Shaping a minibinder against an archaeal MoaD/ThiS family protein

The target is a MoaD/ThiS family protein from a Desulfurococcaceae archaeon. Members of this family are typically small sulfur carriers with a ubiquitin-like fold.

Target sequence: MPVLRVHVLSDRLAKLLQCNEASIKVESGSYSINELIELISSHIHNIKSVLEKMRDSIFVAINGQVRYNYDEKIDVVDDVKIVIFEVGAGG

The site centers on strands bearing the hydrophobic F59, A61, V83 and F85, along with the charged K81 and E86. Around them lie L9 through R12, D56, a loop containing G64, Q65, V66 and Y68, and a glycine-rich tail running from V87 to G91.

The starting binder is a helical protein of 76 residues: LSEAERAQHRAEDEFIAIARQVLPLLVRRARAAARFGSLDELTDYIMARIGAPEPMSEYGYNKLRASVFEAVRAMQ

Backbone model:
């Protein structure tokens, strides 16, 4: 089964989410980024609320590529690296 | 270079590749937020806010700063 390997790069985000890494086993298939976030929420319970509240500050990269359209479909065949990071918070 | 240093440099390169993808947005936000007297001043403003992993090696820091400066200069 493919694994979503989630990394939270911001120390502030990691404290807020109470997690800096997670691994989620998923069925192979086609997922939107929103669906991937839903799957991640089973392990990082408040990720949806944090992303909604801070969406202008938080970016998500899938296999090294930042994605802005959360309705975009991603084919999950092998393990996927998901990086979540925050910008502009410390100003 | 040690294996630990090479591993750190690879992690820094990965962060910088991701960060480059959002630099145009960061430059636009910074210019909307304040006025800057030089490209270096704007570059340093962004560097303070980019959320880079700490500590960065001298290699990682210099490479990131060069990338930010280039984005700032390109968007003049």
């Amino acid at each position: 089964m493919p694994v979503l390997r989630v990394h939270v790069l911001s120390d502030r985000l990691a404290k807020l989410l109470q997690c800096n890494e997670a691994s989620i086993k998923v069925e192979s298939g086609s997922y939107s980024i929103n669906e991937l976030i839903e799957l991640i929420s089973s392990h990082i319970h408040n990720i949806k609320s944090v992303l909604e509240k801070m969406r202008d500050s938080i970016f998500v990269a899938i296999n090294g590529q930042v994605r802005y359209n959360y309705d975009e479909k991603i084919d999950v065949v092998d393990d996927v690296k998901i990086v979540i990071f925050e910008v502009g918070a410390g100003g | 270079l040690s294996e630990a240093e090479r591993a750190q440099h690879r992690a820094e390169d990965e962060f910088i590749a991701i960060a480059r993808q959002v630099l145009p947005l960061l430059v636009r936000r910074a210019r909307a937020a304040a006025r800057f007297g030089s490209l270096d001043e704007l570059t340093d403003y962004i560097m303070a806010r980019i959320g880079a992993p700490e500590p960065m090696s001298e290699y990682g820091y210099n490479k990131l700063r060069a990338s930010v400066f280039e984005a700032v200069r390109a968007m003049q």

All structures and outcomes here come from computation, and none from experiment. At the start, the binder's first helix lies across the target's strands, while its second helix meets the tail. Every substitution is in the binder, and each variant is built from and compared with the best design so far, the incumbent.

Problem: Binder I18 rests on target A61, V83 and F85, and binder V22 on target F59, V66 and F85. What do I18M and V22I do together?

Solution: The pair is predicted to boost binding, and the variant becomes the incumbent. Both new residues keep their predecessors' partners. Flexible methionine and the slightly larger isoleucine may fill this hydrophobic surface better, though their contributions cannot be separated.

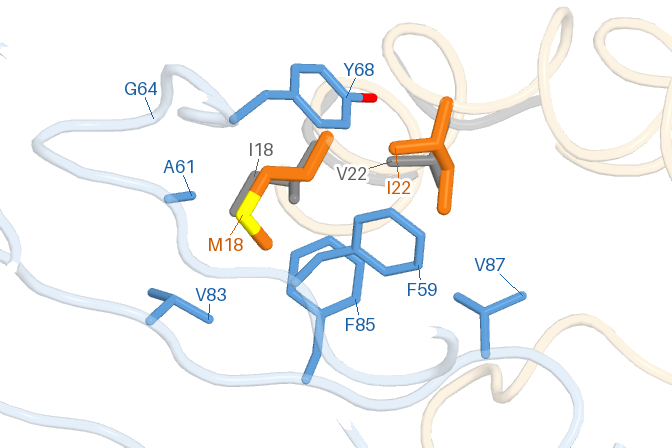
I18M and V22I beside target F59, A61, V83 and F85, with old side chains in gray, new ones in orange and target residues in blue. Each close-up shows one of several predicted models, with close polar atoms joined by dashes; a bond that most other predictions lack is treated as absent in the text.

Problem: Binder M18 lies against target A61, V83 and F85, while binder Q21 hydrogen bonds to the backbone of target G64 and V66. How does M18F with Q21L fare?

Solution: The predicted effect is strongly negative, and the model cannot place the binder reliably. Leucine's side chain cannot make glutamine's hydrogen bonds, and a rigid ring may not fit where methionine does. Either could be responsible.

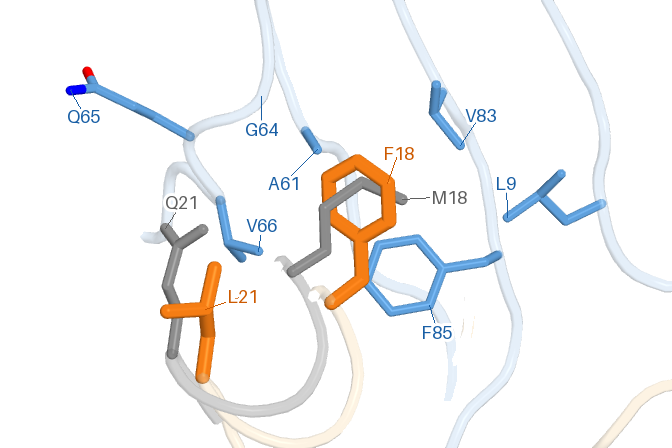
M18F and Q21L near target A61, G64, V66, V83 and F85.

Problem: Neither A19 in the first helix nor E54 in a binder loop has a consistent target partner. What follows from A19L and E54N?

Solution: This variant outperforms the incumbent in silico and replaces it. L19 grazes target F85 and V87, N54 grazes target D11, and binder F15 gains contact with target F85. Leucine plausibly extends the hydrophobic face, while asparagine removes a negative charge near an acidic part of the target.

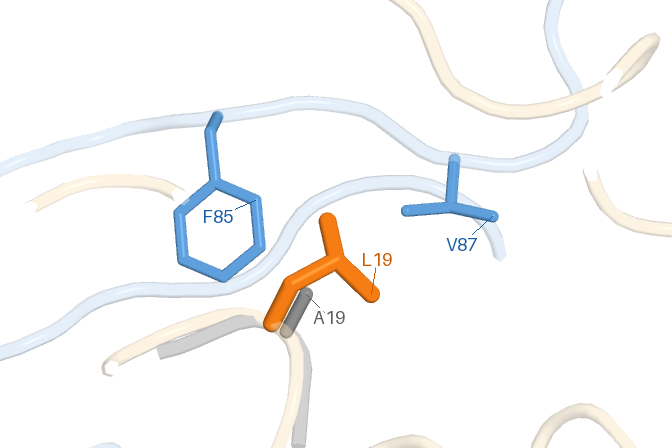
A19L alongside target F85 and V87.

Problem: Binder F15 contacts target L9 and F85, and binder L25 sits on target F59. What happens with F15E and L25E?

Solution: The variant is predicted to bind far more weakly. E15 retains only target L9, E25 has no lasting partner, and binder I22 loses target F85. Carboxylates are costly to take out of water, which probably makes them poor neighbors for these nonpolar residues.

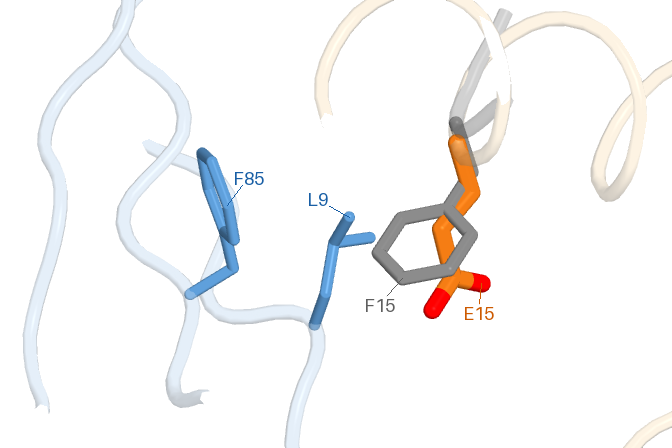
F15E with target L9 and F85.

Problem: Binder I22 now nestles among target F59, V66, Y68 and F85, and binder I50 brushes target E86 and V87. What is the effect of I22F and I50K?

Solution: Together they are predicted to diminish binding sharply, leaving no trustworthy model of the complex. Phenylalanine may crowd a space already lined with aromatic rings, and lysine may disturb nonpolar packing around the second helix.

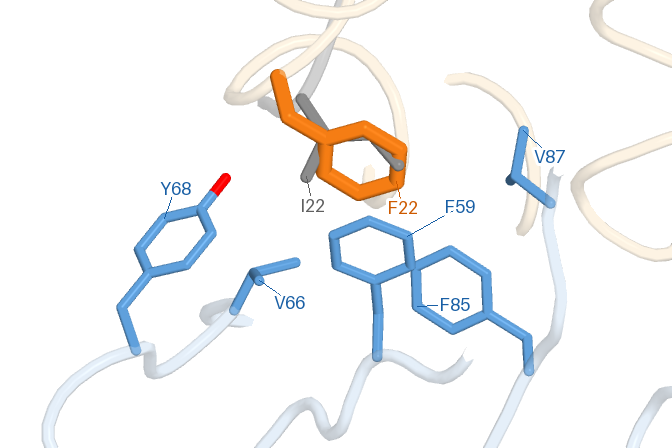
I22F among target F59, V66, Y68 and F85, with the variant laid onto the earlier design's pose.

Problem: Binder L19 lightly touches target F85 and V87, and binder A48 just reaches target G90. How do L19N and A48Q compare?

Solution: The variant underperforms in silico. N19 still skims the same residues, but Q48 makes no regular contact and binder F15 loses target F85. Asparagine is polar and less comfortable in a helix, so it may support this hydrophobic cluster less well than leucine.

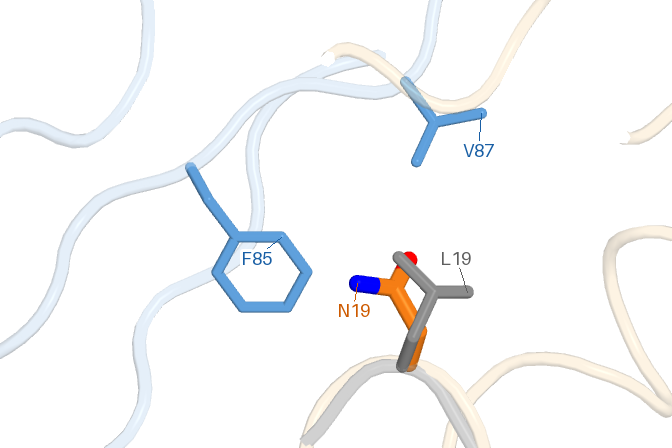
L19N next to target F85 and V87.

Problem: Binder L19 borders target F85 and V87, and binder R29 hydrogen bonds to the backbone of target D56. What comes of L19K with R29Y?

Solution: Predicted binding falls steeply, and the binder's placement becomes uncertain. Lysine brings a charge to a hydrophobic edge, while tyrosine gives up arginine's flexible reach and its positive charge near an aspartate. Both are plausible causes.

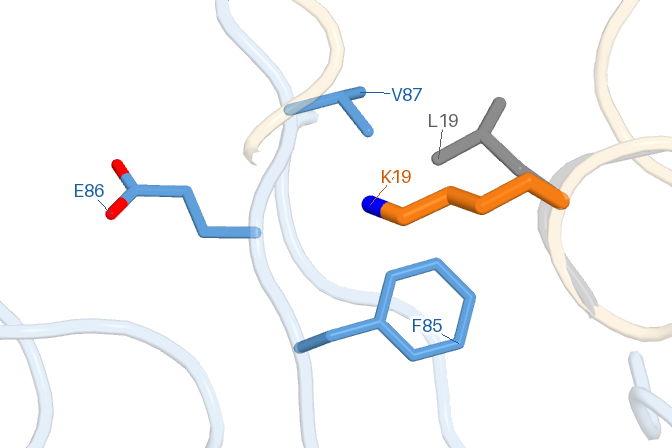
L19K near target F85, E86 and V87.

Problem: Binder A71 sits in the third helix, without a regular target contact. What does A71V do alone?

Solution: It is predicted to diminish binding. V71 finds no target partner either, so the contacts offer no explanation. Valine is bulkier and favors helices less than alanine, and it might unsettle the binder's own fold.

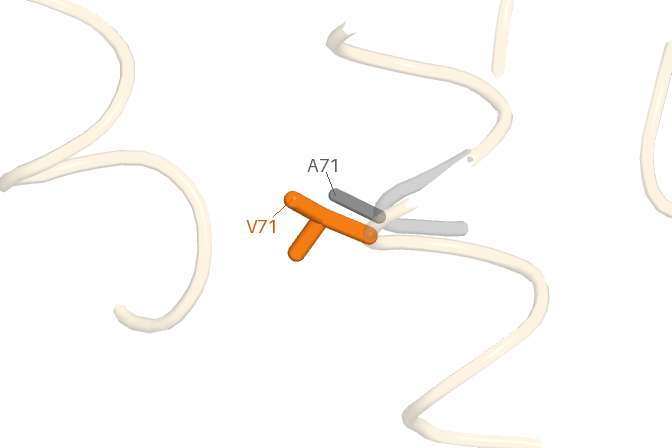
A71V, with no target residue close enough to be drawn.

Problem: Binder I22 is surrounded by target F59, V66, Y68 and F85, and binder R29 bonds to the backbone of target D56. What if I22N and R29N are combined?

Solution: The variant badly underperforms in silico and yields no dependable binding arrangement. A polar amide is probably ill suited to the hydrophobic center, and asparagine at position 29 may be too short to reach target D56.

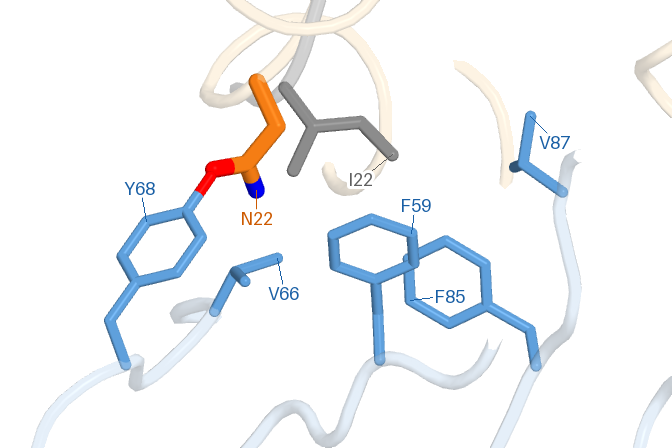
I22N among target F59, V66, Y68 and F85, with the variant laid onto the earlier design's pose.

Problem: Binder E14 forms a salt bridge with target K81, and binder A48 is in slight contact with target G90. Where do E14K and A48N lead?

Solution: The predicted effect is negative. K14 puts a positive charge close to target K81, and N48 holds no contact. Trading attraction for repulsion is the likeliest reason, although A48N may contribute.

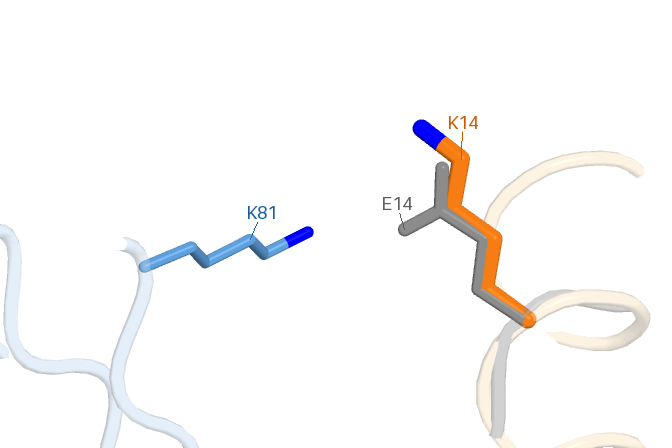
E14K beside target K81.

Problem: P53, in a binder loop, grazes target L9. What changes with P53N alone?

Solution: The variant is predicted to bind more tightly and becomes the incumbent. N53 makes a backbone-to-backbone hydrogen bond with target D11, and binder N54 gains a hydrogen bond to the backbone of target E86. Proline lacks a backbone NH and restricts the chain, so removing it may let the loop settle against the target. The benefit could owe more to losing proline than to gaining asparagine.

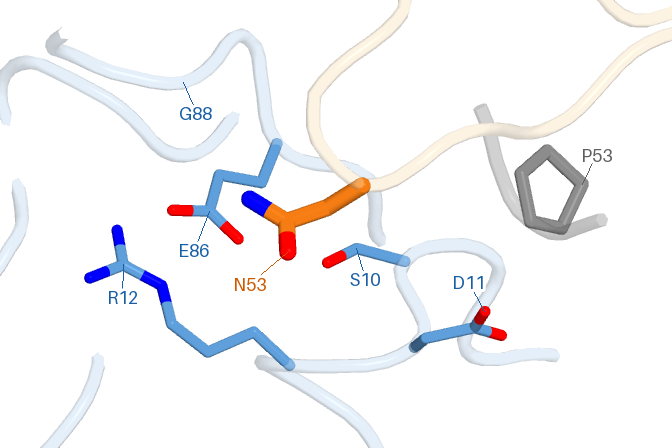
P53N near target S10, D11, R12 and E86, with the old binder laid onto the new pose.

Problem: Binder I22 contacts target F59, V66 and F85. Binder R49 lies against target G88, and their backbones share a hydrogen bond. How do I22M and R49I perform?

Solution: The predicted effect is large and negative. M22 keeps the same partners, and I49 keeps the backbone bond while adding target V87 and G90. However, binder L19 loses target F85, and binder I50 loses target V87. Those losses may reflect a poorer fit, but the contacts hardly explain so large a drop.

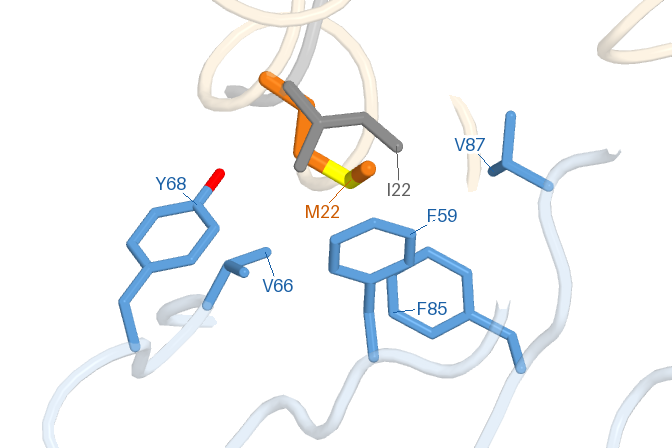
I22M amid target F59, V66, Y68 and F85.

Problem: With binder I22 still on target F59, V66 and F85, and binder R49 on target G88, what do I22L and R49W bring?

Solution: They are predicted to diminish binding. L22 trades target V66 for Y68. W49 touches target G88 and A89 but lacks the backbone bond, and binder I50 loses target V87. Leucine's different branching may fit less well, or the bulky tryptophan may displace the tail.

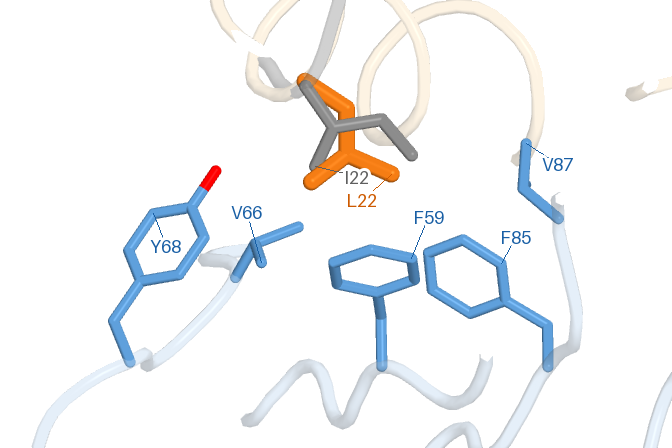
I22L with target F59, V66, Y68 and F85.

Problem: Binder Q21 bonds to the backbone of target G64 and V66, and binder P55 brushes target D11. What results from Q21N and P55R?

Solution: This variant is predicted to bind much more weakly. N21 keeps the bond to target G64 but loses V66, probably because it is one carbon shorter. R55 only skims target L9, and binder N54 loses its bond to target E86, suggesting that the loop shifts too. New contacts with target Y68 and G90 do not compensate.

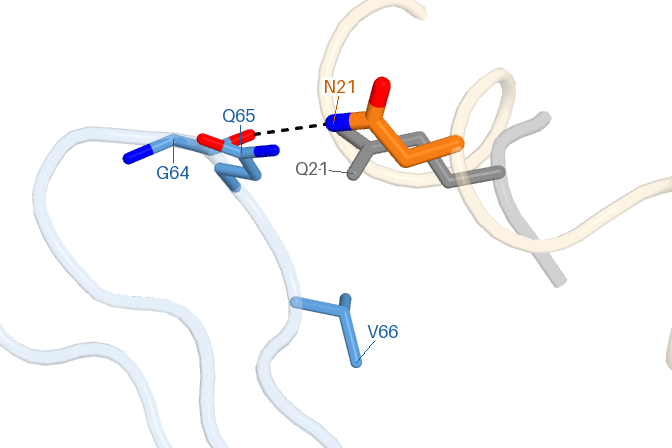
Q21N beside target G64, Q65 and V66.

Problem: Binder L19 leans on target F85, and binder R49 pairs with target G88. What is the verdict on L19Y and R49M?

Solution: The pair underperforms in silico. Y19 adds target V87 and a hydrogen bond to the backbone of target E86, while M49 keeps the backbone bond and touches target G90. Meanwhile, binder F15 and I22 both lose target F85, and binder M18 loses target G64. Gains along the tail seem to come at the expense of central packing.

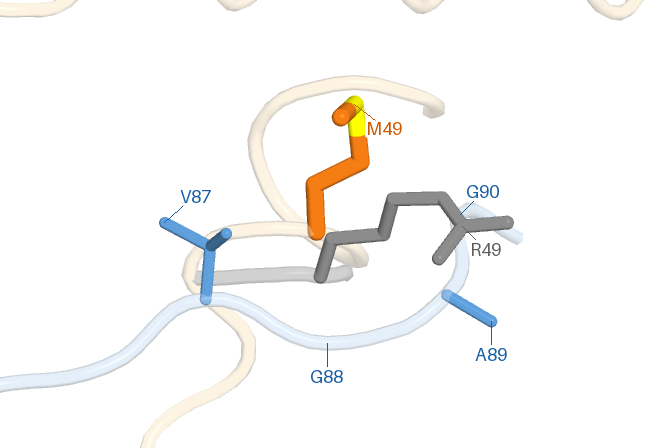
R49M along target V87, G88, A89 and G90.

Problem: In the incumbent, neither A11 nor A48 has a persistent target contact. What do A11Q and A48E do?

Solution: Predicted binding is essentially unchanged, and the incumbent stays. Neither new residue engages the target. Glutamine and glutamate both suit helices, and here they probably face water.

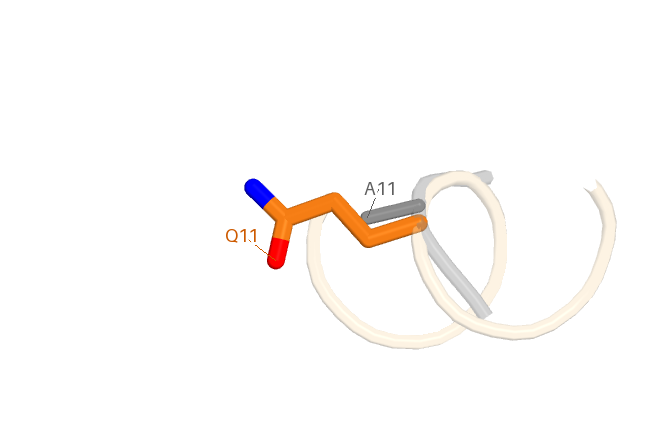
A11Q, with no target residue near enough to appear.

Problem: Binder E14 pairs with target K81, and binder N54 bonds to the backbone of target E86. How does E14Q with N54S turn out?

Solution: The variant is predicted to bind more weakly. Q14 still hydrogen bonds to target K81 but offers no opposite charge, and the shorter S54 has no stable partner. Either weakened polar link could account for the decline.

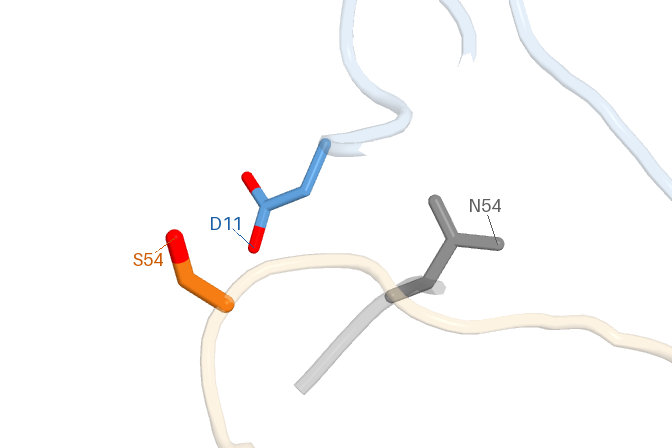
N54S near target D11, with the old binder laid onto the new pose.

Problem: Binder R49 meets target G88, and binder N54 meets the backbone of target E86. What effect do R49Y and N54M have?

Solution: The predicted effect is negative. Y49 preserves the backbone bond and adds target V87, but binder I50 loses that same residue. M54 merely grazes target L9, and the bond to target E86 is gone. Asparagine's amide may matter more here than extra nonpolar surface.

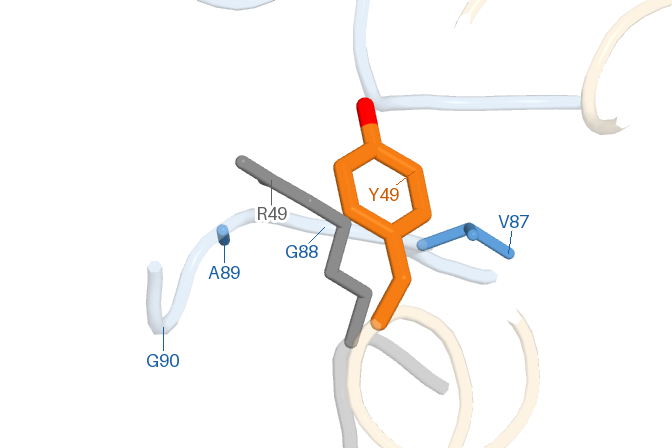
R49Y against target V87, G88, A89 and G90.

Problem: Binder L19 contacts target F85, and binder L26 contacts target V87. What happens with L19H and L26M?

Solution: These substitutions are predicted to diminish binding greatly. Both residues keep their partners, but binder F15, M18 and I50 lose target F85, G64 and V87, respectively. The new shapes may nudge the helices out of position, though the size of the drop is not fully explained.

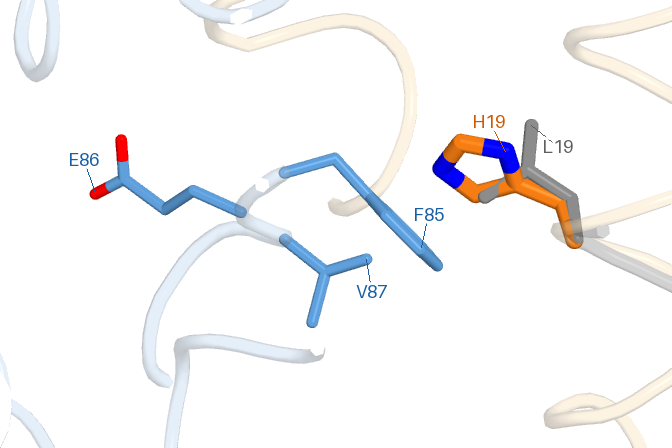
L19H beside target F85, E86 and V87.

The best design overall carries I18M, A19L, V22I, P53N and E54N. It far outperforms the start in silico, and its interface is modelled with confidence.

Final sequence: LSEAERAQHRAEDEFIAMLRQILPLLVRRARAAARFGSLDELTDYIMARIGANNPMSEYGYNKLRASVFEAVRAMQ

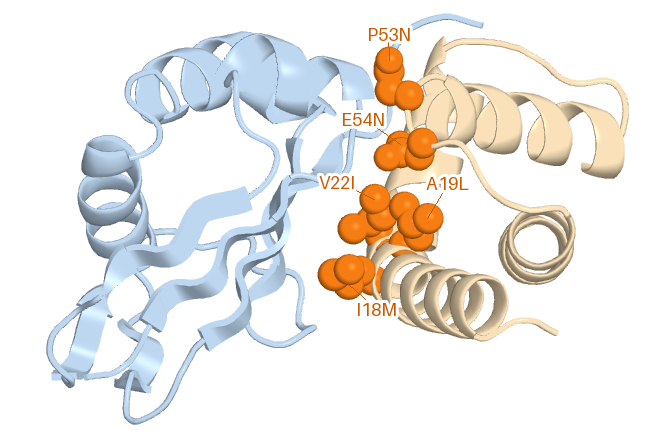
The whole final complex, with the target in pale blue, the binder in pale orange and side chains that differ from the start as orange spheres.

What does this target want from a binder? Most substitutions come in pairs, so preferences at single positions remain inferences. The predictions favor a closely fitted hydrophobic face on the first helix. Binder F15 covers target L9 and F85, M18 covers A61 and V83, and I22 sits among F59, V66 and F85. Leucines at binder positions 19, 25 and 26 meet target F85, F59 and V87, and binder I50 also leans on target V87. Variants that bring charges, polar groups or new aromatic rings to this face all underperform in silico.

Around the rim, the predictions favor polar groups with suitable charge and reach: binder E14 for target K81, Q21 for the backbone of target G64 and V66, and R29 for the backbone of target D56. They also favor arginine at binder position 49, even though its hydrogen bond to target G88 runs through the backbone, and asparagines at 53 and 54, bonded to target D11 and E86. Binder positions 11 and 48 appear to have some freedom. The predictions argue against proline at 53, valine at 71, a positive charge facing target K81, and new contacts at the edge that cost the binder its packing around target F85 and V87.